# Refining a minibinder against trans-aconitate 2-methyltransferase

The target was trans-aconitate 2-methyltransferase from Nocardiaceae.

Target sequence: MADHTPAHTHPADPTHPEPDFENGAFDESFWDNLYNQRTAIWSGNPNAVLVQEASALAPGRALDIGCGEGADTLWLAGEGWNVTGVDISDVALGRARAAQQALASQTLAVDWRQEDVLDWTPPAAAFDLVSVHFLQVPPDELELTTRRFAAAVAPRGRLLIVGHSPSDSHASQHPAKHRLFAPEPVVAAAGDGFEVIHAEHRTRTTPDGDERIDTVVVLQRR

Starting binder: SSAEAARDAEEAFRELVEYAREIRRVGEAARSGSLSEEEAEAELERIHLAAYGIFMELEPEGREFLMALLERHGKRNPQLGSIFRFLKFQME

A model of the two together, with the target as the first chain:
Amino acid sequence: MADHTPAHTHPADPTHPEPDFENGAFDESFWDNLYNQRTAIWSGNPNAVLVQEASALAPGRALDIGCGEGADTLWLAGEGWNVTGVDISDVALGRARAAQQALASQTLAVDWRQEDVLDWTPPAAAFDLVSVHFLQVPPDELELTTRRFAAAVAPRGRLLIVGHSPSDSHASQHPAKHRLFAPEPVVAAAGDGFEVIHAEHRTRTTPDGDERIDTVVVLQRR
Amino acid sequence: SSAEAARDAEEAFRELVEYAREIRRVGEAARSGSLSEEEAEAELERIHLAAYGIFMELEPEGREFLMALLERHGKRNPQLGSIFRFLKFQME
């Protein structure tokens, strides 16, 4: 007659072993390994390209798109900028506000906003610096979103776009590889109203000694 | 607290095990011809980006704990290994 096992039981696949939670996910060897390998990878430090490019500019109004937990935004504000930080995640913005409060000895000019860049147009010509770091949009949205970010740049202002590069040695096997972009589509989308300061694939070394390659685009609106 | 971060990381890790199962099913469907190569790539992208969303909802200490779990278990489970490498790429 029909073979029956209980409805919620499947035979284990011995070629694809799954984690065993019998004693929880965290045993003593987990903690021993963690303490031996602990690094400051998850720092609140601003992006190095942002620091390099913004340090040469007189502070004004800045837009930080995809601000996450606010490291770039708060660094800019600490340098004297009036910063708008936008992110789709209300959880990330809550943490960003908490990080700002931890700096209460400084008066920081920050406006945190929840926005979906696929469904939001920034104010036109409103910002002396528009900064976008590691924002991954669907490839068919890259042109439109870049045009919107570019349009938000005031005359003589700057657009800074940084992302992981398709030229990175790990990119070809990356499941989201189609969301990586080279500099050329970004420059094209921003249009003739911008002078190219940088448009390049830039190498950096991780703390683990791995080489990574980023797309770095710095444009100035005429 | 660290205890809260560990609890949150464990809950996230259990969700990522389910995503690892989905990744395996997508691979099986591609090999059987139930999905085209293009369809399988789109599904893998969706699943890994969903995993990234779960990861980013954690506090930083919880992210550290989850990455350590994924590294440990990804050594023997290729689908969890794929998630680990993807998240590492995204954060570096």

All structures and outcomes here were predicted by computation, and none was measured at the bench.

## The C-terminal end and helix 2

The first variant put tyrosine in place of Lys88 and arginine in place of Glu92. These binder residues had formed salt bridges with the target's Asp208 and Arg212, respectively. In silico, affinity declined sharply relative to the starting design, which remained the parent. No reliable pose emerged. Removing both charge pairs was a plausible cause, though neither mutation could be blamed alone.

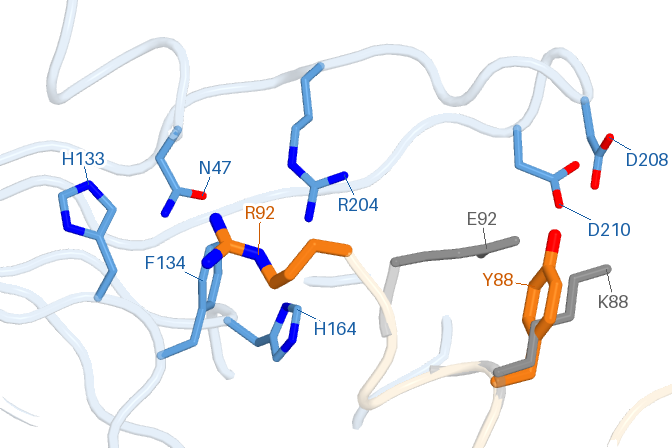
Tyr88 and Arg92, laid onto the parent's pose near target Arg204, Asp208 and Asp210, with old side chains gray, new ones orange and target residues blue. These views use one predicted model apiece and draw its polar contacts as dashes; the text counts only contacts that most of the models share.

Next came tryptophan in place of Glu41, which only grazed target Lys177 and His178, with glutamine in place of Lys88, the partner of target Asp208. The pair seemed strongly unfavorable to predicted binding and was dropped. The binder could not be placed with confidence, perhaps because it again lacked the lysine's charge, although the bulky tryptophan may have contributed.

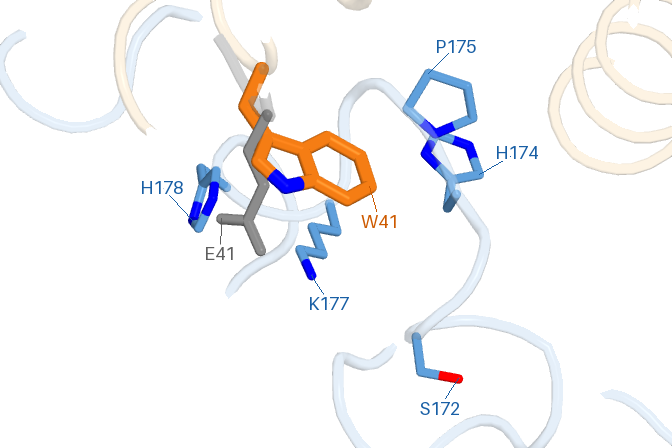
Tryptophan in place of Glu41, near target Pro175, Lys177 and His178.

Tryptophan in place of Leu49 altered a helix 2 residue that rested against target Arg179. The computed call was better, and this became the parent. Trp49 lay against target Gln136 and Ala176, while a few contacts elsewhere lapsed, including binder Phe86 on Ala176. The larger ring probably covered surface that leucine could not reach.

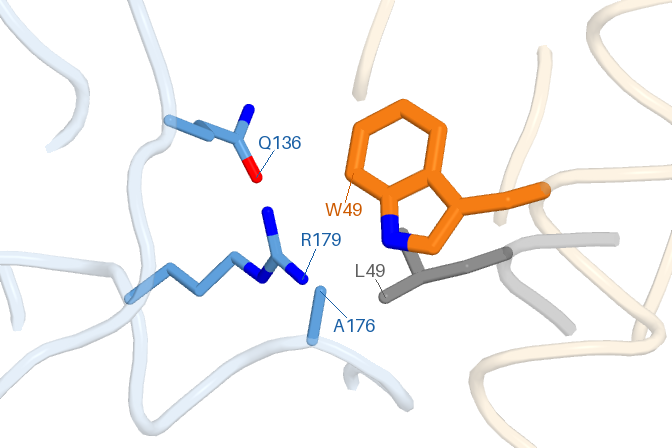
Tryptophan in place of Leu49, with target Gln136, Ala176 and Arg179.

Asparagine in place of Glu64 came with glutamate in place of Gln90. By now Glu64 only skimmed target Thr39, Ala40 and Ile41, whereas Gln90 hydrogen-bonded to target Gln136 and His174. Modelled affinity improved over the parent, and both mutations were kept. Asn64 settled against Ala40. Glu90 retained the hydrogen bonds, packed against His174 and made a backbone hydrogen bond to target His164. A carboxylate may have been the better acceptor here, but either mutation could have supplied the gain.

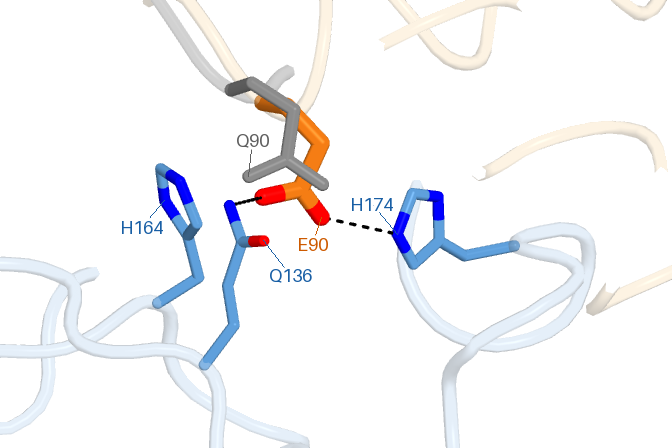
Glutamate in place of Gln90, with target Gln136, His164 and His174.

## Helix 1 and the histidine-rich pocket

Tryptophan in place of Ala6 was paired with tyrosine in place of Phe89. Ala6 touched target Phe26 and Trp31. Phe89 nestled among target His164, Asp168, His170, Ala171, His174, Leu180 and Arg212, with backbone hydrogen bonds to His164 and Arg212. In the model, the combination appeared highly unfavorable to binding, and the parent stood. The pose shifted: Trp6 traded Phe26 for target Phe21, and Tyr89 lost Ala171, Leu180 and the backbone bonds. Added bulk at either snug site may have displaced the binder.

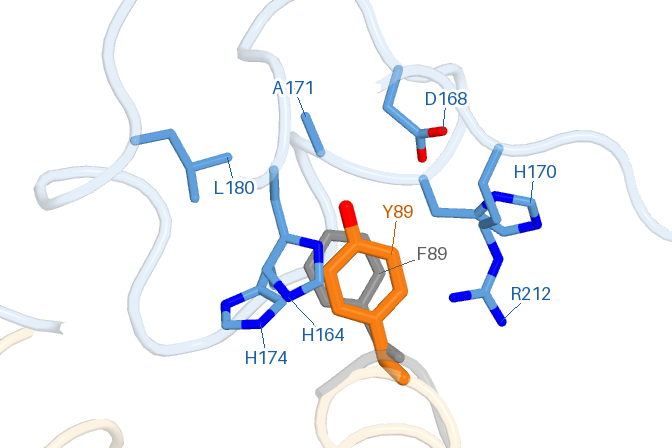
Tyrosine in place of Phe89, among target His164, His170, His174 and Leu180.

Tryptophan in place of Arg14 changed a helix 1 side chain that leaned on target Phe21. The predicted call was no real difference, so the parent stayed. Trp14 found no lasting partner and a few other contacts faded, suggesting that the arginine's packing mattered little.

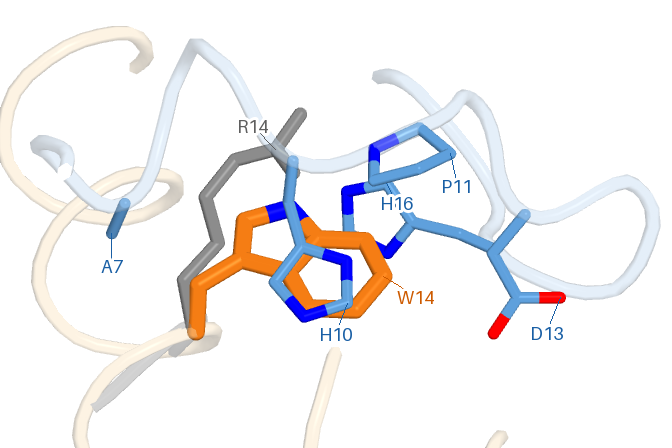
Tryptophan in place of Arg14, with the old binder laid onto the new pose near target His10, Pro11, Asp13 and His16.

Phenylalanine in place of Arg14 and leucine in place of Phe89 revisited the contact with target Phe21 and the histidine-rich pocket. Computed affinity fell far below the parent's, and the variant was discarded. It had no dependable pose. Since position 14 had tolerated tryptophan, the likelier cause was leucine, which lacks a flat ring to set against the histidines.

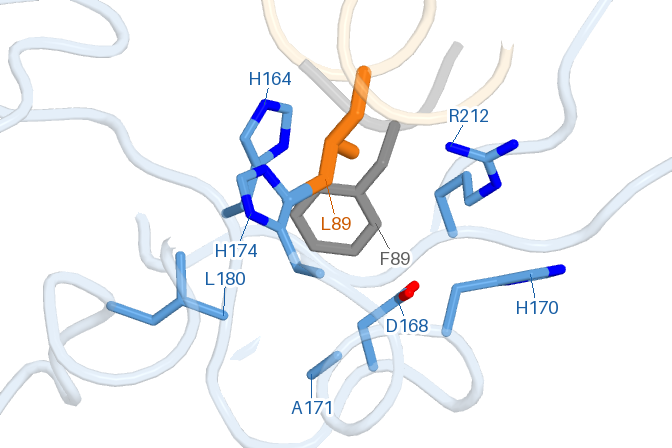
Leucine in place of Phe89, among target His164, His170, His174 and Arg212.

## Helices 2 and 3 and the loop between them

Tryptophan in place of Glu45 accompanied tyrosine in place of Glu92. Glu45 lay against target Pro175 and Ala176, hydrogen-bonded to His178 and paired with Arg179; Glu92 engaged target Arg204, Thr206 and Arg212. The mutations looked very unfavorable to predicted binding and were not retained. No convincing complex formed, possibly because each exchanged an arginine's acidic partner for a bulky neutral ring.

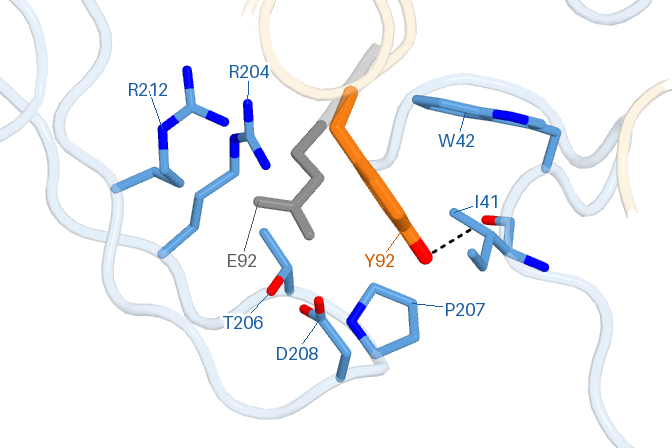
Tyrosine in place of Glu92, near target Arg204, Thr206, Asp208 and Arg212.

Another variant carried glutamine in place of Trp49, which covered target Gln136 and Ala176, and tyrosine in place of Gln79, which hardly reached target His16. The computed call was far worse, leaving the parent unchanged. The binding geometry became uncertain. Given the earlier gain from Trp49, losing its ring was the natural suspect, though Tyr79 was never tested alone.

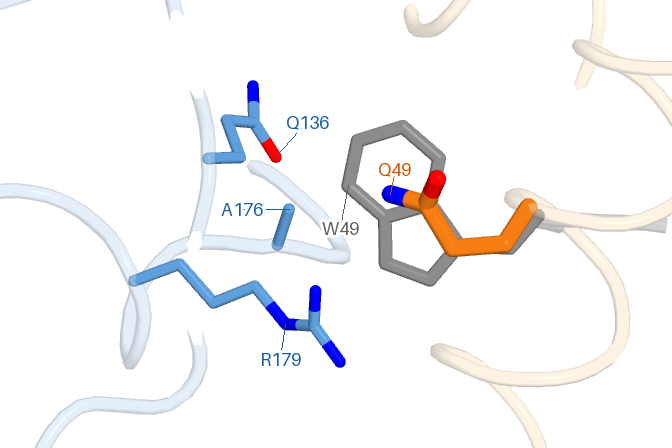
Glutamine in place of Trp49, with target Gln136, Ala176 and Arg179.

Helix 3 then received glutamate in place of Arg63 and tyrosine in place of Phe65. Arg63 paired with target Glu69 while sitting near Arg95, and Phe65 contacted target Phe26, Trp31 and Leu34. In silico, affinity dropped steeply, so the parent was kept. Glu63 now paired with Arg95 but faced Glu69, exchanging one repulsion for another, and Tyr65 held only Trp31. The pose moved, and binder Arg21 lost its salt bridge to target Glu18. The charge reversal, a hydroxyl in a hydrophobic patch, or both may have been responsible.

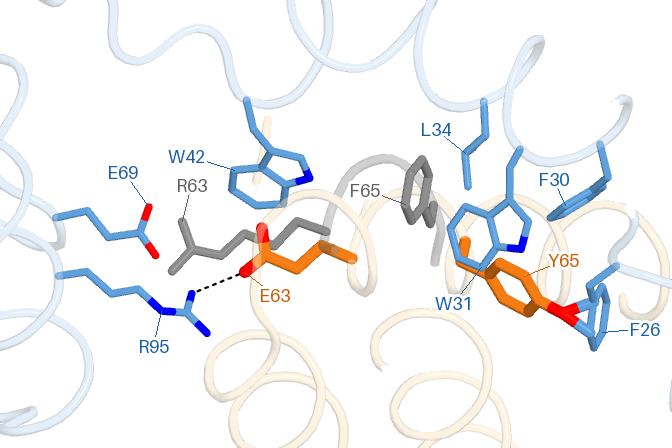
Glutamate in place of Arg63 and tyrosine in place of Phe65, with target Phe26, Trp31, Leu34, Glu69 and Arg95.

Proline in place of Glu59 and aspartate in place of Glu92 altered the salt-bridge partners of target Arg95 and Arg212, respectively. Together they appeared favorable to modelled binding, and the variant became the parent. Both bridges gave way to packing against the same arginines. Asp92 kept the backbone hydrogen bond to target Arg204 and stayed near the like charges of Asp208 and Asp210. Proline may have stiffened the loop, or the shorter acid may have fitted better; the contacts did not settle which.

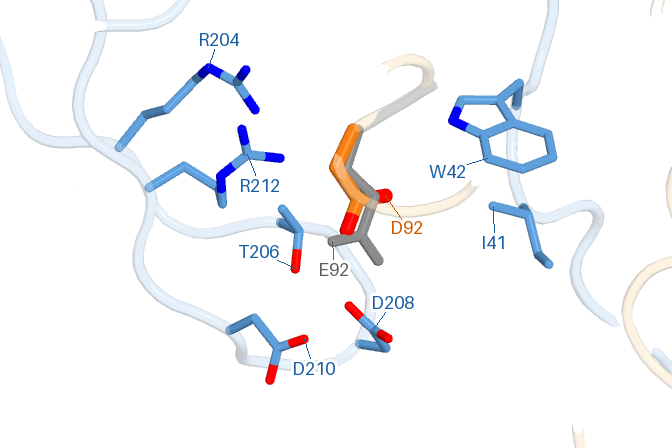
Aspartate in place of Glu92, with target Arg204, Thr206, Asp208, Asp210 and Arg212.

## The target's N-terminal segment and binder helix 4

Glutamate in place of Arg24 was combined with arginine in place of Met91. Arg24 formed salt bridges with target Asp13 and Glu18 and touched His16, while Met91 rested on target Trp42. The predicted call was worse, and neither was carried forward. Glu24 made no stable contact, as might be expected of an acid facing acids. Arg91 lay against target Ile41 and Trp42 but lost a backbone hydrogen bond to the latter, so both mutations could have cost something.

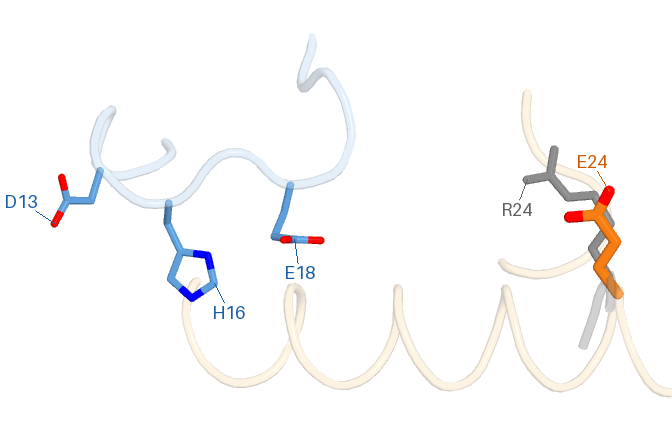
Glutamate in place of Arg24, opposite target Asp13, His16 and Glu18.

Serine in place of Leu69 came with glutamate in place of Lys88. The leucine sat against target Ala25, Phe26 and Phe30, and the lysine still paired with target Asp208. Predicted affinity declined drastically against the parent, which was retained. No trustworthy pose was found. Serine probably left the aromatic patch uncovered, while glutamate would have repelled Asp208.

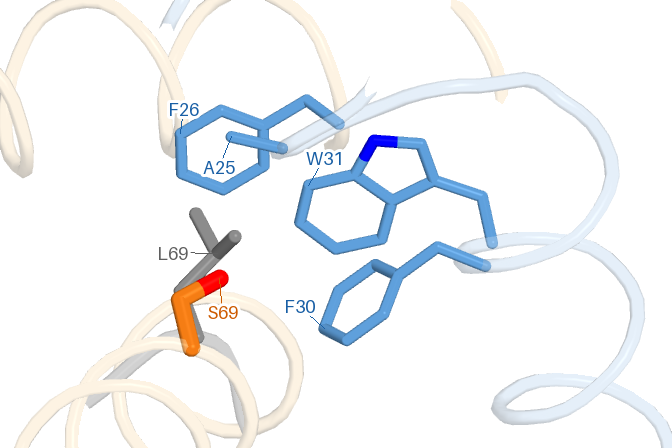
Serine in place of Leu69, with target Ala25, Phe26, Phe30 and Trp31.

Serine in place of Asn77 shortened a loop residue that touched target Pro17 and hydrogen-bonded to its backbone. This seemed inconsequential for computed binding and was not adopted. Ser77 had no persistent contact, but helix 3 gained packing against target Trp31, Tyr35 and Trp42. Either the hydrogen bond was worth little or those gains offset its loss.

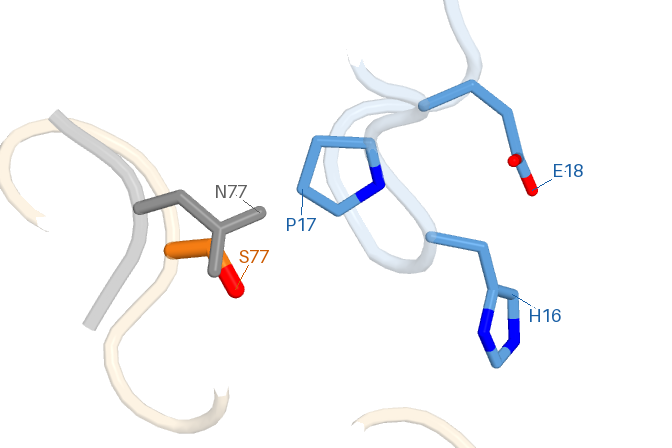
Serine in place of Asn77, beside target His16, Pro17 and Glu18.

Lysine in place of Arg21 changed a residue that lay against target His10 and formed a salt bridge with Glu18. The modelled call was essentially no difference, and arginine stayed. Lys21 still touched Glu18 without the bridge, and binder Arg24 lost its hold on target Asp13 and His16. These particular interactions apparently contributed little, perhaps because water competed for them.

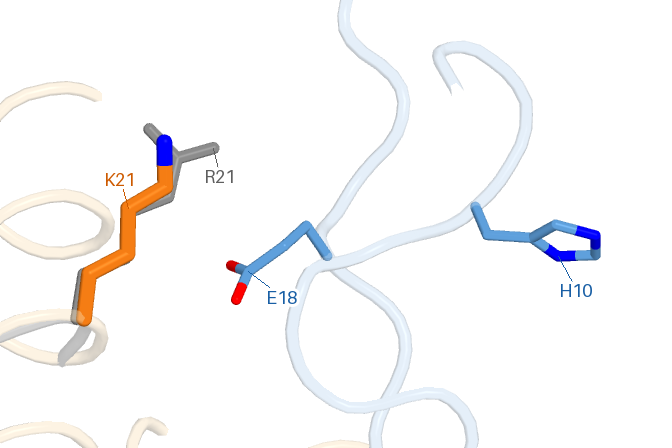
Lysine in place of Arg21, with target His10 and Glu18.

Methionine in place of His73, which contacted target Pro19, was tried with glycine in place of Phe89, the occupant of the histidine-rich pocket. In silico, affinity fell far below the parent's, and the pair was rejected. No well-defined pose remained. Glycine would have emptied the pocket and could have loosened helix 4, although an effect of Met73 could not be excluded.

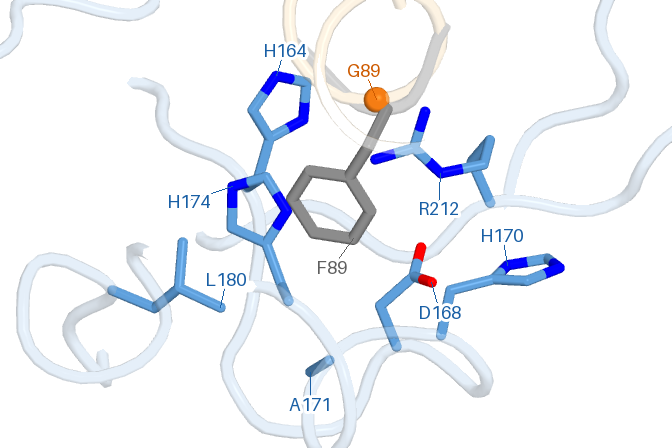
Glycine in place of Phe89, laid onto the parent's pose among target His164, His170, His174 and Leu180.

## The whole interface

The best design carried Trp49, Pro59, Asn64, Glu90 and Asp92. It was predicted to bind far better than the starting binder, with a confidently modelled interface.

Final binder: SSAEAARDAEEAFRELVEYAREIRRVGEAARSGSLSEEEAEAELERIHWAAYGIFMELPPEGRNFLMALLERHGKRNPQLGSIFRFLKFEMD

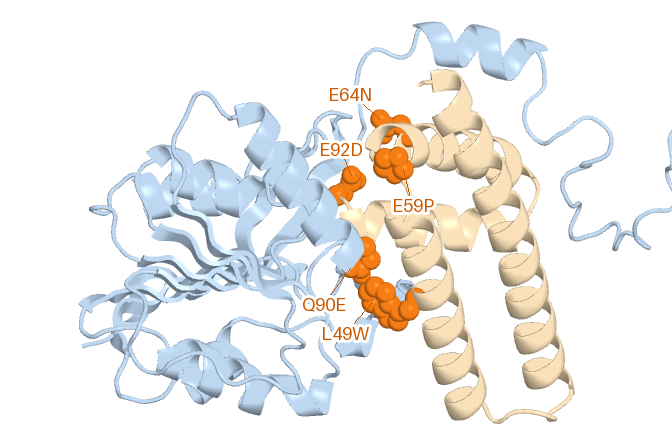
The final complex, with the target pale blue, the binder pale orange and side chains that differ from the start as orange spheres.

The predictions favored a binder anchored through helices 2 and 4. The clearest preference was for tryptophan at position 49, against target Gln136, Ala176 and Arg179, the only gain traced to a single mutation. Phenylalanine at 89, in the histidine-rich pocket, and lysine at 88, opposite target Asp208, also looked central: every variant replacing either fared far worse, though each carried a second mutation.

Paired mutations likewise pointed to acids at binder positions 45, 90 and 92, proline at 59, hydrophobic side chains at 65 and 69, and a positive charge at 24, facing target Asp13 and Glu18. Binder positions 14, 21 and 77 each tolerated a substitution without benefit. The predictions argued against acids at 24, 63 or 88, large aromatics at 6, 45 or 92, polar groups in helix 3's hydrophobic contacts, and either shrinking Phe89 or adding a hydroxyl to it.